# A Nanobody Against a MaoC-like Dehydratase Domain

A leucine projects from a helix of the target, and side chains from both CDR1 and CDR2 of the starting nanobody gather around it. The target is the N-terminal of MaoC-like dehydratase domain-containing protein from a Rhodobiaceae bacterium. All structures here are computed, so every effect on binding is a prediction, not a measurement.

Target sequence: MLNLNAINYEFPGDSFIIDKKTNELVSLSTGKQTSINIDNNDSHQIFSLIAMSHSGISLDELFKLLDFDVSKGPMLGQCDISFNSKIMLNQKYDVKGRIISLDHKKSKKIGDIDIVKFVVEIILEKEKIVSAEYTLILPC

Starting nanobody: QVQLVESGGGLVQPGGRLRLSCAASGFTFIPDATQWYRQSPGTERELVAAITKGGWFFDYGDSVKGRFTISRDNAKTTVYLEMNSLKPEDTATYYCSALSRFTFYWGRGTQVTVSS

Numbering is sequential along each chain and follows no antibody scheme. The leucine is target Leu49, met by binder Ala33, Gln35, Ala50 and Phe58. Each variant carries edits to the binder and is compared with the template, the best design so far.

## Hydrophobic contacts of CDR2 and CDR3

With p.Phe57Leu and p.Phe58Tyr, predicted recognition of the target is far poorer. Binder position 57 gives up target Leu59 and only grazes Leu76. The ring at 58 keeps target Leu49 and Leu76 but exchanges Met52 for Tyr134. Lost nonpolar packing may outweigh a new hydrogen bond from binder Tyr60 to target Ser48.

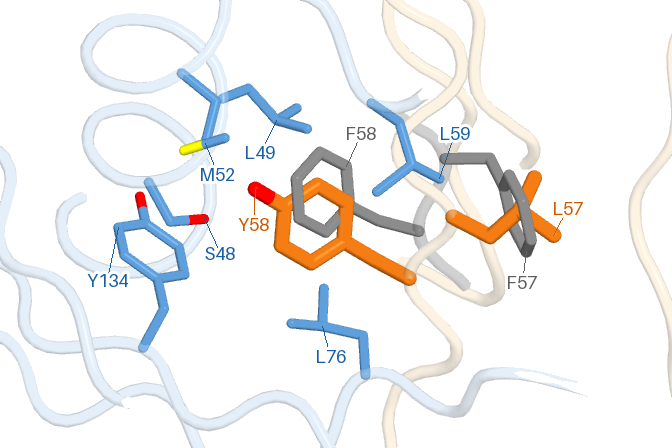
Edits p.Phe57Leu and p.Phe58Tyr, with old side chains gray, new ones orange, and target residues including Leu49, Met52 and Leu59 blue. In every panel, a dashed line is a polar contact in that particular model; the text goes by what most predictions agree on, which may be fewer bonds.

Calculations indicate that p.Thr52Met with p.Phe104Asp strongly disfavors complex formation. In the template, Thr52 rests against target Ser53 and Phe104 against target Val26. The variant has no reliable modeled position, so crowding by methionine and the cost of a charge beside valine remain conjectures.

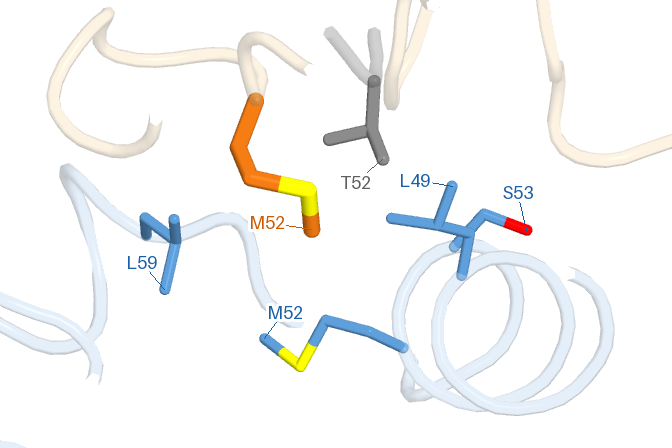
Edit p.Thr52Met near target Leu49, Met52 and Ser53.

Together, p.Phe58Ser, p.Phe102Leu and p.Thr103Met are predicted to make a much poorer binder, with no dependable pose. Thr103 only brushes target Leu25 in the template, but Phe58 covers target Leu49, Met52 and Leu76, and Phe102 meets target Phe16, Thr22 and Ile50. Smaller side chains may leave these surfaces poorly covered.

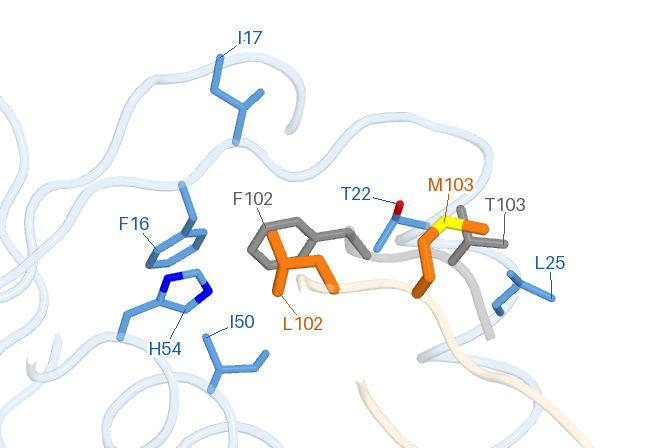
Edits p.Phe102Leu and p.Thr103Met near target Phe16, Thr22 and Leu25.

## The CDR2 tip and the CDR3 flank

For p.Gly54Asp, p.Trp56Phe and p.Phe102Gly, the computed result is far worse than the template. Binder Gly54 makes a backbone hydrogen bond with target Leu59, while Trp56 lies among target Met52, Ser58, Leu59, Leu62 and Phe118 and bonds to the Ile57 backbone. The variant cannot be placed with confidence, and no single edit can be blamed.

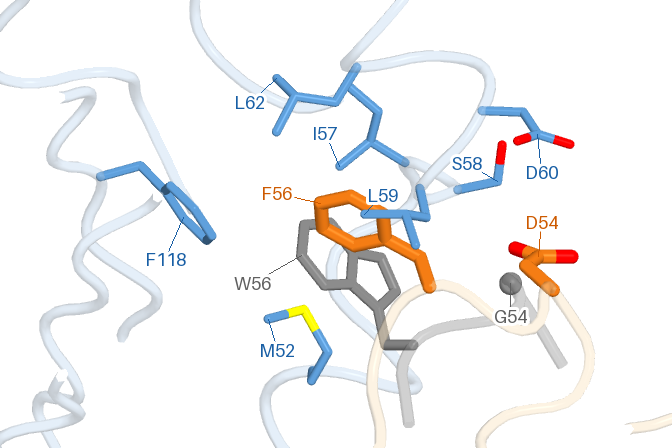
Edits p.Gly54Asp and p.Trp56Phe near target Ile57, Leu59 and Asp60.

The variant carrying p.Gln35Phe, p.Gly54Trp and p.Phe104Thr is expected to bind much more weakly. The original residues touch target Leu49, Leu59 and Val26, respectively. Adding two rings and removing another reshapes several parts of the interface at once, and no trustworthy model shows which matters.

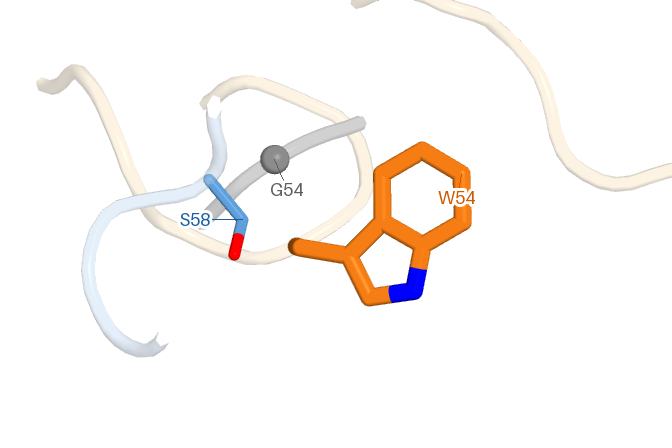
Edit p.Gly54Trp beside target Ser58.

In the p.Gly54Lys, p.Phe102Asn and p.Phe104Trp variant, predicted recognition is essentially intact, and the template stays. Lys54 retains the backbone bond to target Leu59 and lies along Gly56, Ile57 and Ser58, so a long side chain can fit here. Asn102 trades the old ring's packing for contact with target Ile17 and hydrogen bonds to Asp19 and Thr22. Trp104 spreads over target Leu25, Val26 and Ile46, while binder Leu47 leaves target Gln45. Gains and losses appear to cancel.

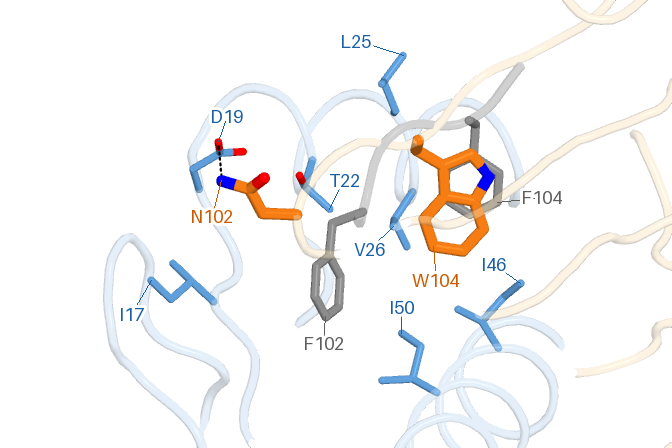
Edits p.Phe102Asn and p.Phe104Trp near target Asp19, Thr22, Leu25 and Val26.

By calculation, p.Gly54Tyr with p.Trp56Phe strongly disfavors the complex, leaving its geometry uncertain. Phenylalanine lacks the indole NH that can bond to the backbone of target Ile57, and tyrosine brings a rigid ring to the same target loop. Their effects cannot be separated here.

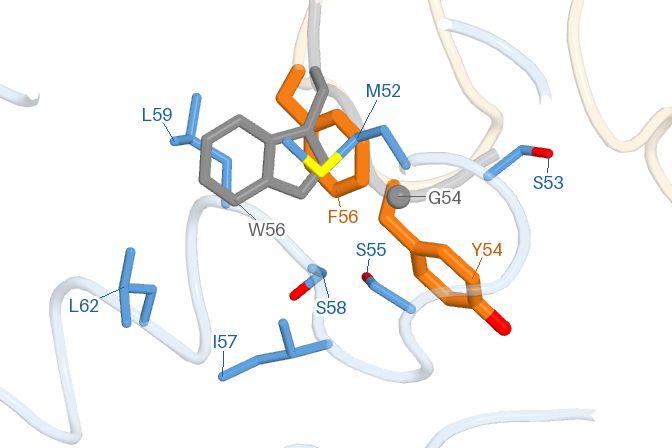
Edits p.Gly54Tyr and p.Trp56Phe near target Met52, Ile57 and Leu59.

The edits p.Gly54Leu, p.Phe102Tyr and p.Phe104Tyr are predicted to leave a far poorer binder. Leucine replaces a flexible glycine beside target Leu59, and hydroxyls are added to rings facing target Phe16, Ile50 and Val26. Backbone strain or buried polar groups could be responsible, but there is no reliable pose to inspect.

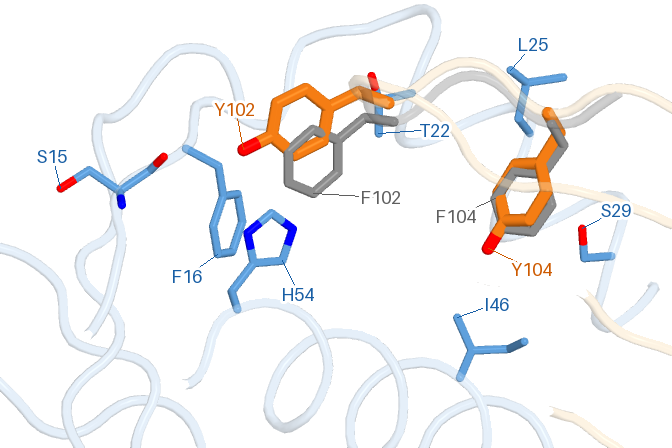
Edits p.Phe102Tyr and p.Phe104Tyr near target Phe16, Thr22 and Leu25.

For p.Gly54Asn with p.Phe102Gly, the computed result is far better, and both edits enter the template. Where glycine offered a backbone bond to target Leu59, Asn54 hydrogen-bonds to target Ser55 and the backbones of Met52 and Ile57. Both it and binder Lys53 lean on target Ser53. Gly102 surrenders the ring's packing and merely skims target Ile18, Thr22 and Leu25. A short amide suits the exposed backbone where a helix ends, which plausibly explains the gain, although neither edit is tested alone.

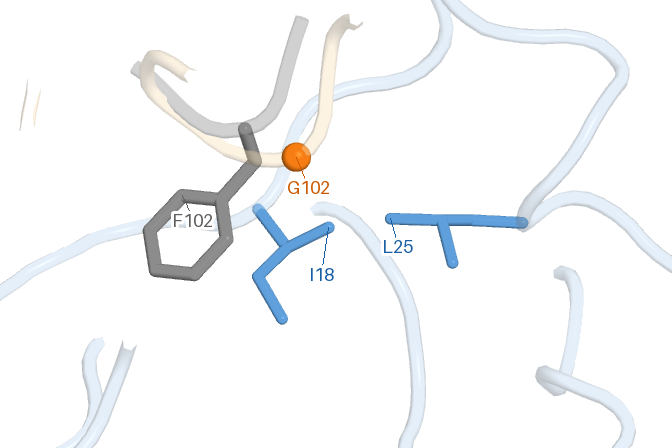
Edit p.Phe102Gly near target Ile18 and Leu25.

## The polar rim and the nonpolar pocket

Relative to this template, the p.Gly55Ile and p.Arg101His variant is expected to bind far more weakly. Ile55, like glycine, hardly reaches target Leu59. His101 loses arginine's salt bridge to target Asp19 and finds no lasting partner, and binder Lys53 leaves target Ser53. Histidine is probably too short and too seldom charged to substitute.

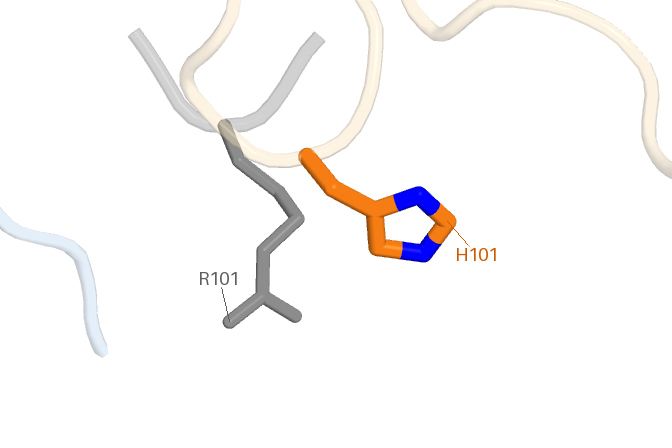
Edit p.Arg101His, with no target residue close enough to draw.

With p.Lys53His, p.Asn54Tyr and p.Thr103Tyr, modeled recognition is much poorer, and the nanobody sits differently. His53 and Tyr54 both hydrogen-bond to target Asp60, and Tyr54 meets target Leu59, Phe63, Val70 and Pro74. These contacts apparently fail to repay the loss of the Asn54 network and of Thr103 against target Thr22.

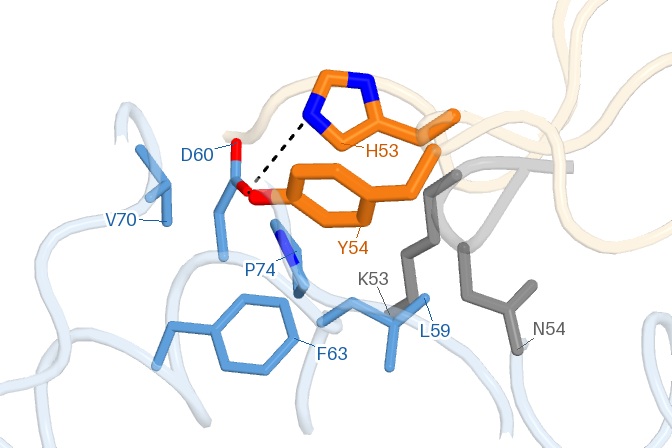
Edits p.Lys53His and p.Asn54Tyr near target Leu59, Asp60 and Phe63.

Calculations indicate that p.Phe29Ser, p.Trp56Phe and p.Thr103Asn together favor complex formation, and all three are carried forward. Phe56 fills the same pocket as tryptophan, though without the bond to target Ile57, so this edit is tolerable despite the earlier losses that included it. Asn103 leaves target Thr22 to hydrogen-bond with Asp19 and rest against Lys21. Binder Arg101 also gains packing against Asp19, and binder Thr52 against target Leu49. Position 29 makes no persistent contact before or after. A firmer hold on Asp19 is a reasonable explanation, but no variant isolates it.

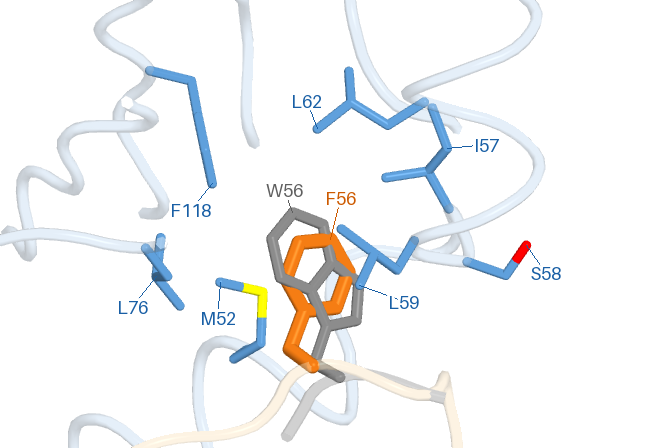
Edit p.Trp56Phe among target Met52, Leu59, Leu62 and Phe118.

Against the updated template, p.Phe58Met, p.Asn103Tyr and p.Phe104Lys are predicted to give a much poorer binder, with no convincing pose. The edits remove the ring spanning target Leu49, Met52, Leu76 and Tyr134, replace the amide bonded to target Asp19, and put a charge where phenylalanine meets target Ile46. Each could contribute.

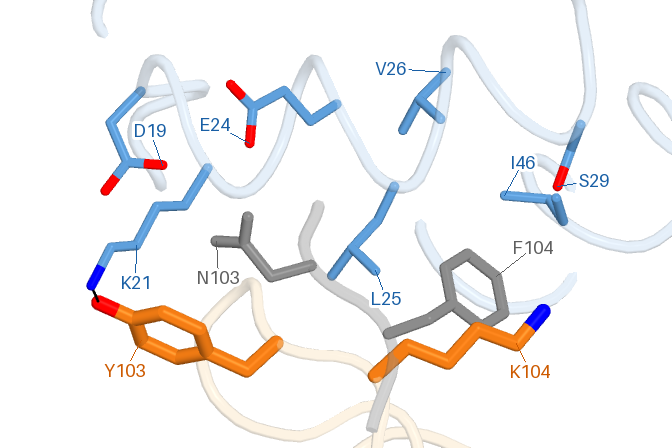
Edits p.Asn103Tyr and p.Phe104Lys near target Asp19, Lys21 and Ile46.

## The target loops on either side of the helix

For p.Asn54Tyr, p.Gly102Met and p.Asn103His, the computed outcome is far worse, and the binding geometry is unresolved. Gly102 only grazes target Ile18 and Leu25 in the template, whereas Asn54 bonds around target Ser55 and Asn103 to target Asp19. Replacing both amides may release both target loops.

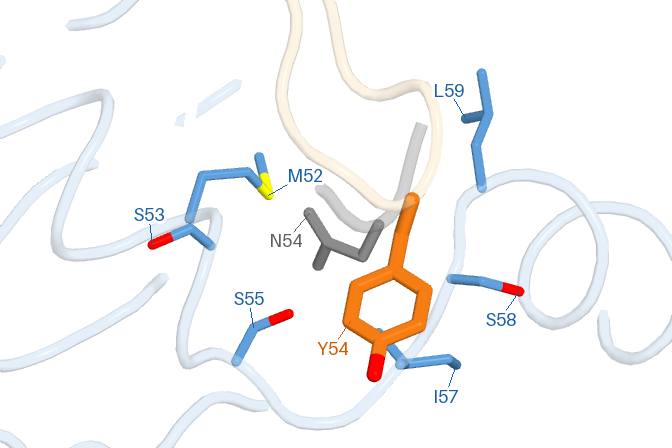
Edit p.Asn54Tyr near target Met52, Ser55 and Ile57.

The p.Asp32His and p.Arg101Tyr variant is expected to bind much more weakly. In the template, Asp32 hydrogen-bonds to target His54, and Arg101 holds target Asp19 through both a salt bridge and a backbone bond. The variant shifts, with His32 against target Thr34 and Tyr101 scarcely reaching target Ser35. The original polar pairs may help set the nanobody's orientation.

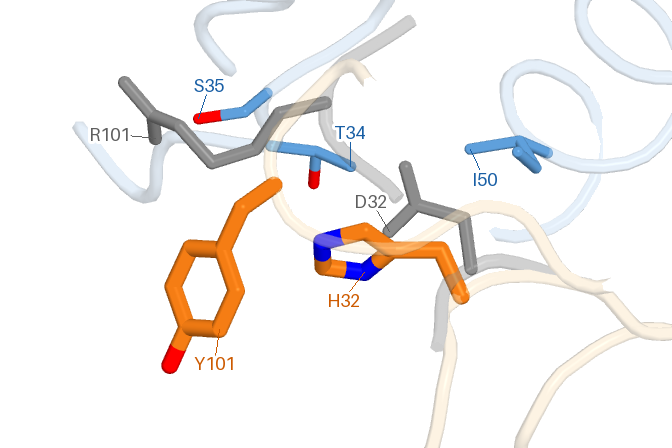
Edits p.Asp32His and p.Arg101Tyr near target Thr34, Ser35 and Ile50.

In the p.Ala50Tyr, p.Asn54Leu and p.Gly55Ile variant, predicted recognition is far poorer, and no credible placement emerges. Leucine resembles asparagine in size, but its side chain cannot hydrogen-bond to the target loop. Tyrosine may also crowd target Leu49, which alanine already touches, while isoleucine may stiffen CDR2 near target Leu59.

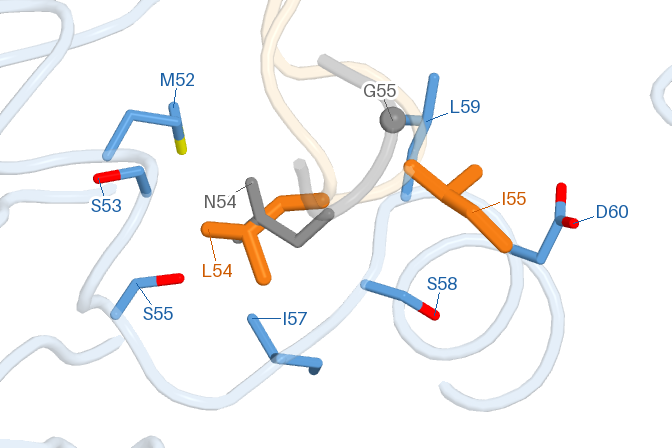
Edits p.Asn54Leu and p.Gly55Ile near target Ser55, Ile57 and Leu59.

By calculation, p.Asn54Gln with p.Phe56Ile strongly disfavors the complex. Glutamine keeps the amide but extends it by a methylene, perhaps overshooting target Met52, Ser55 and Ile57. Branched isoleucine may fill the pocket at target Leu62 and Phe118 less well than a flat ring. Without a dependable pose, both ideas remain tentative.

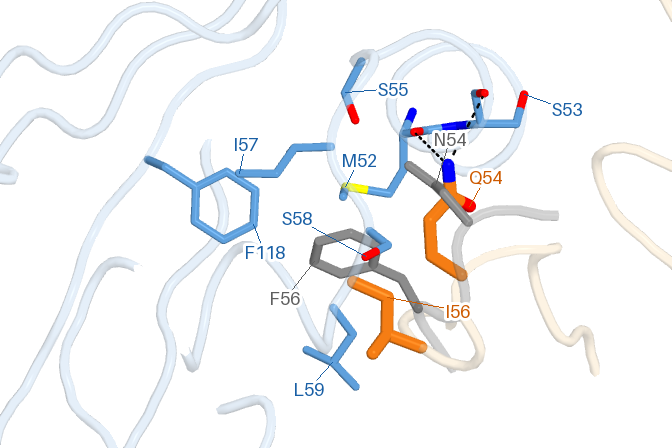
Edits p.Asn54Gln and p.Phe56Ile near target Met52, Ser55 and Phe118.

Combined, p.Asn54Ile, p.Phe56Leu and p.Arg101Met are predicted to make a far poorer binder, again of uncertain placement. Aliphatic side chains replace the amide at target Ser55, the ring beside target Phe118 and the charge opposite target Asp19. Hydrophobicity alone seems unable to stand in for these specific interactions.

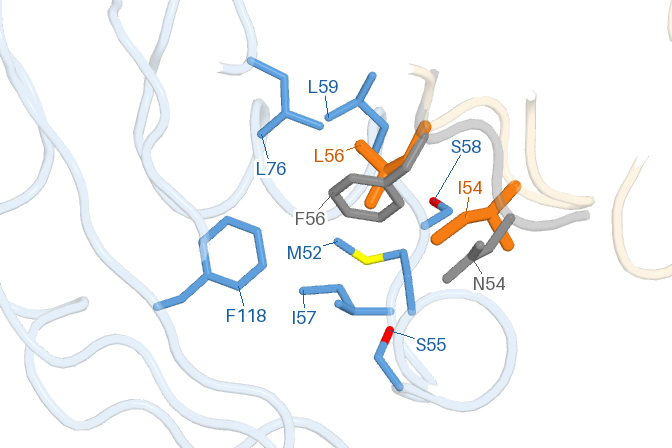
Edits p.Asn54Ile and p.Phe56Leu near target Ser55, Leu59 and Phe118.

## The whole interface

The best design carries p.Phe29Ser, p.Gly54Asn, p.Trp56Phe, p.Phe102Gly and p.Thr103Asn. It is predicted to bind far better than the starting nanobody, and its interface is modeled with confidence.

Final nanobody: QVQLVESGGGLVQPGGRLRLSCAASGFTSIPDATQWYRQSPGTERELVAAITKNGFFFDYGDSVKGRFTISRDNAKTTVYLEMNSLKPEDTATYYCSALSRGNFYWGRGTQVTVSS

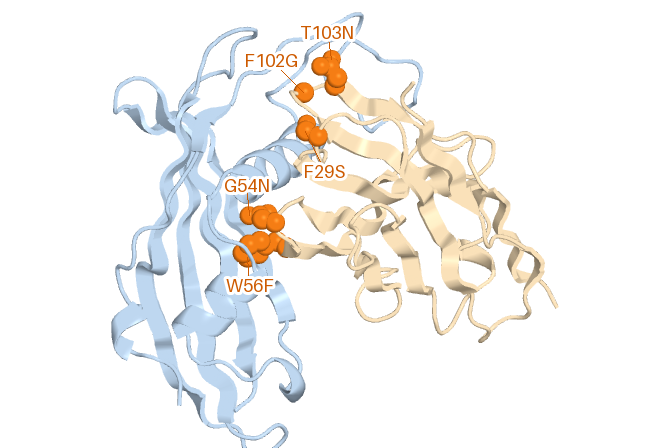
The final complex, with the target pale blue, the binder pale orange and side chains that differ from the start as orange spheres.

The predictions favor a nonpolar center supplied mainly by CDR2. Binder position 56 suits an aromatic ring, phenylalanine or tryptophan, in the pocket of target Met52, Leu59, Leu62 and Phe118. Phe57 covers target Leu59, and Phe58 spans target Leu49, Met52, Leu76 and Tyr134. The small binder residues Ala33, Ala50 and Thr52 fit around Leu49, while Leu99 and Phe104 meet target Ile50 and Ile46.

Around that center, they favor closely matched polar groups: asparagine at 54 for the target backbone near Ser55, aspartate at 32 for target His54, and arginine at 101 with asparagine at 103 for target Asp19. Position 102 needs no side chain in this setting.

They disfavor variants that put hydrophobic or aromatic residues at 54, aliphatic ones at 56 or a charge at 104, and those that replace Phe58 or Arg101. Because every variant combines edits, these preferences are inferences about positions acting together.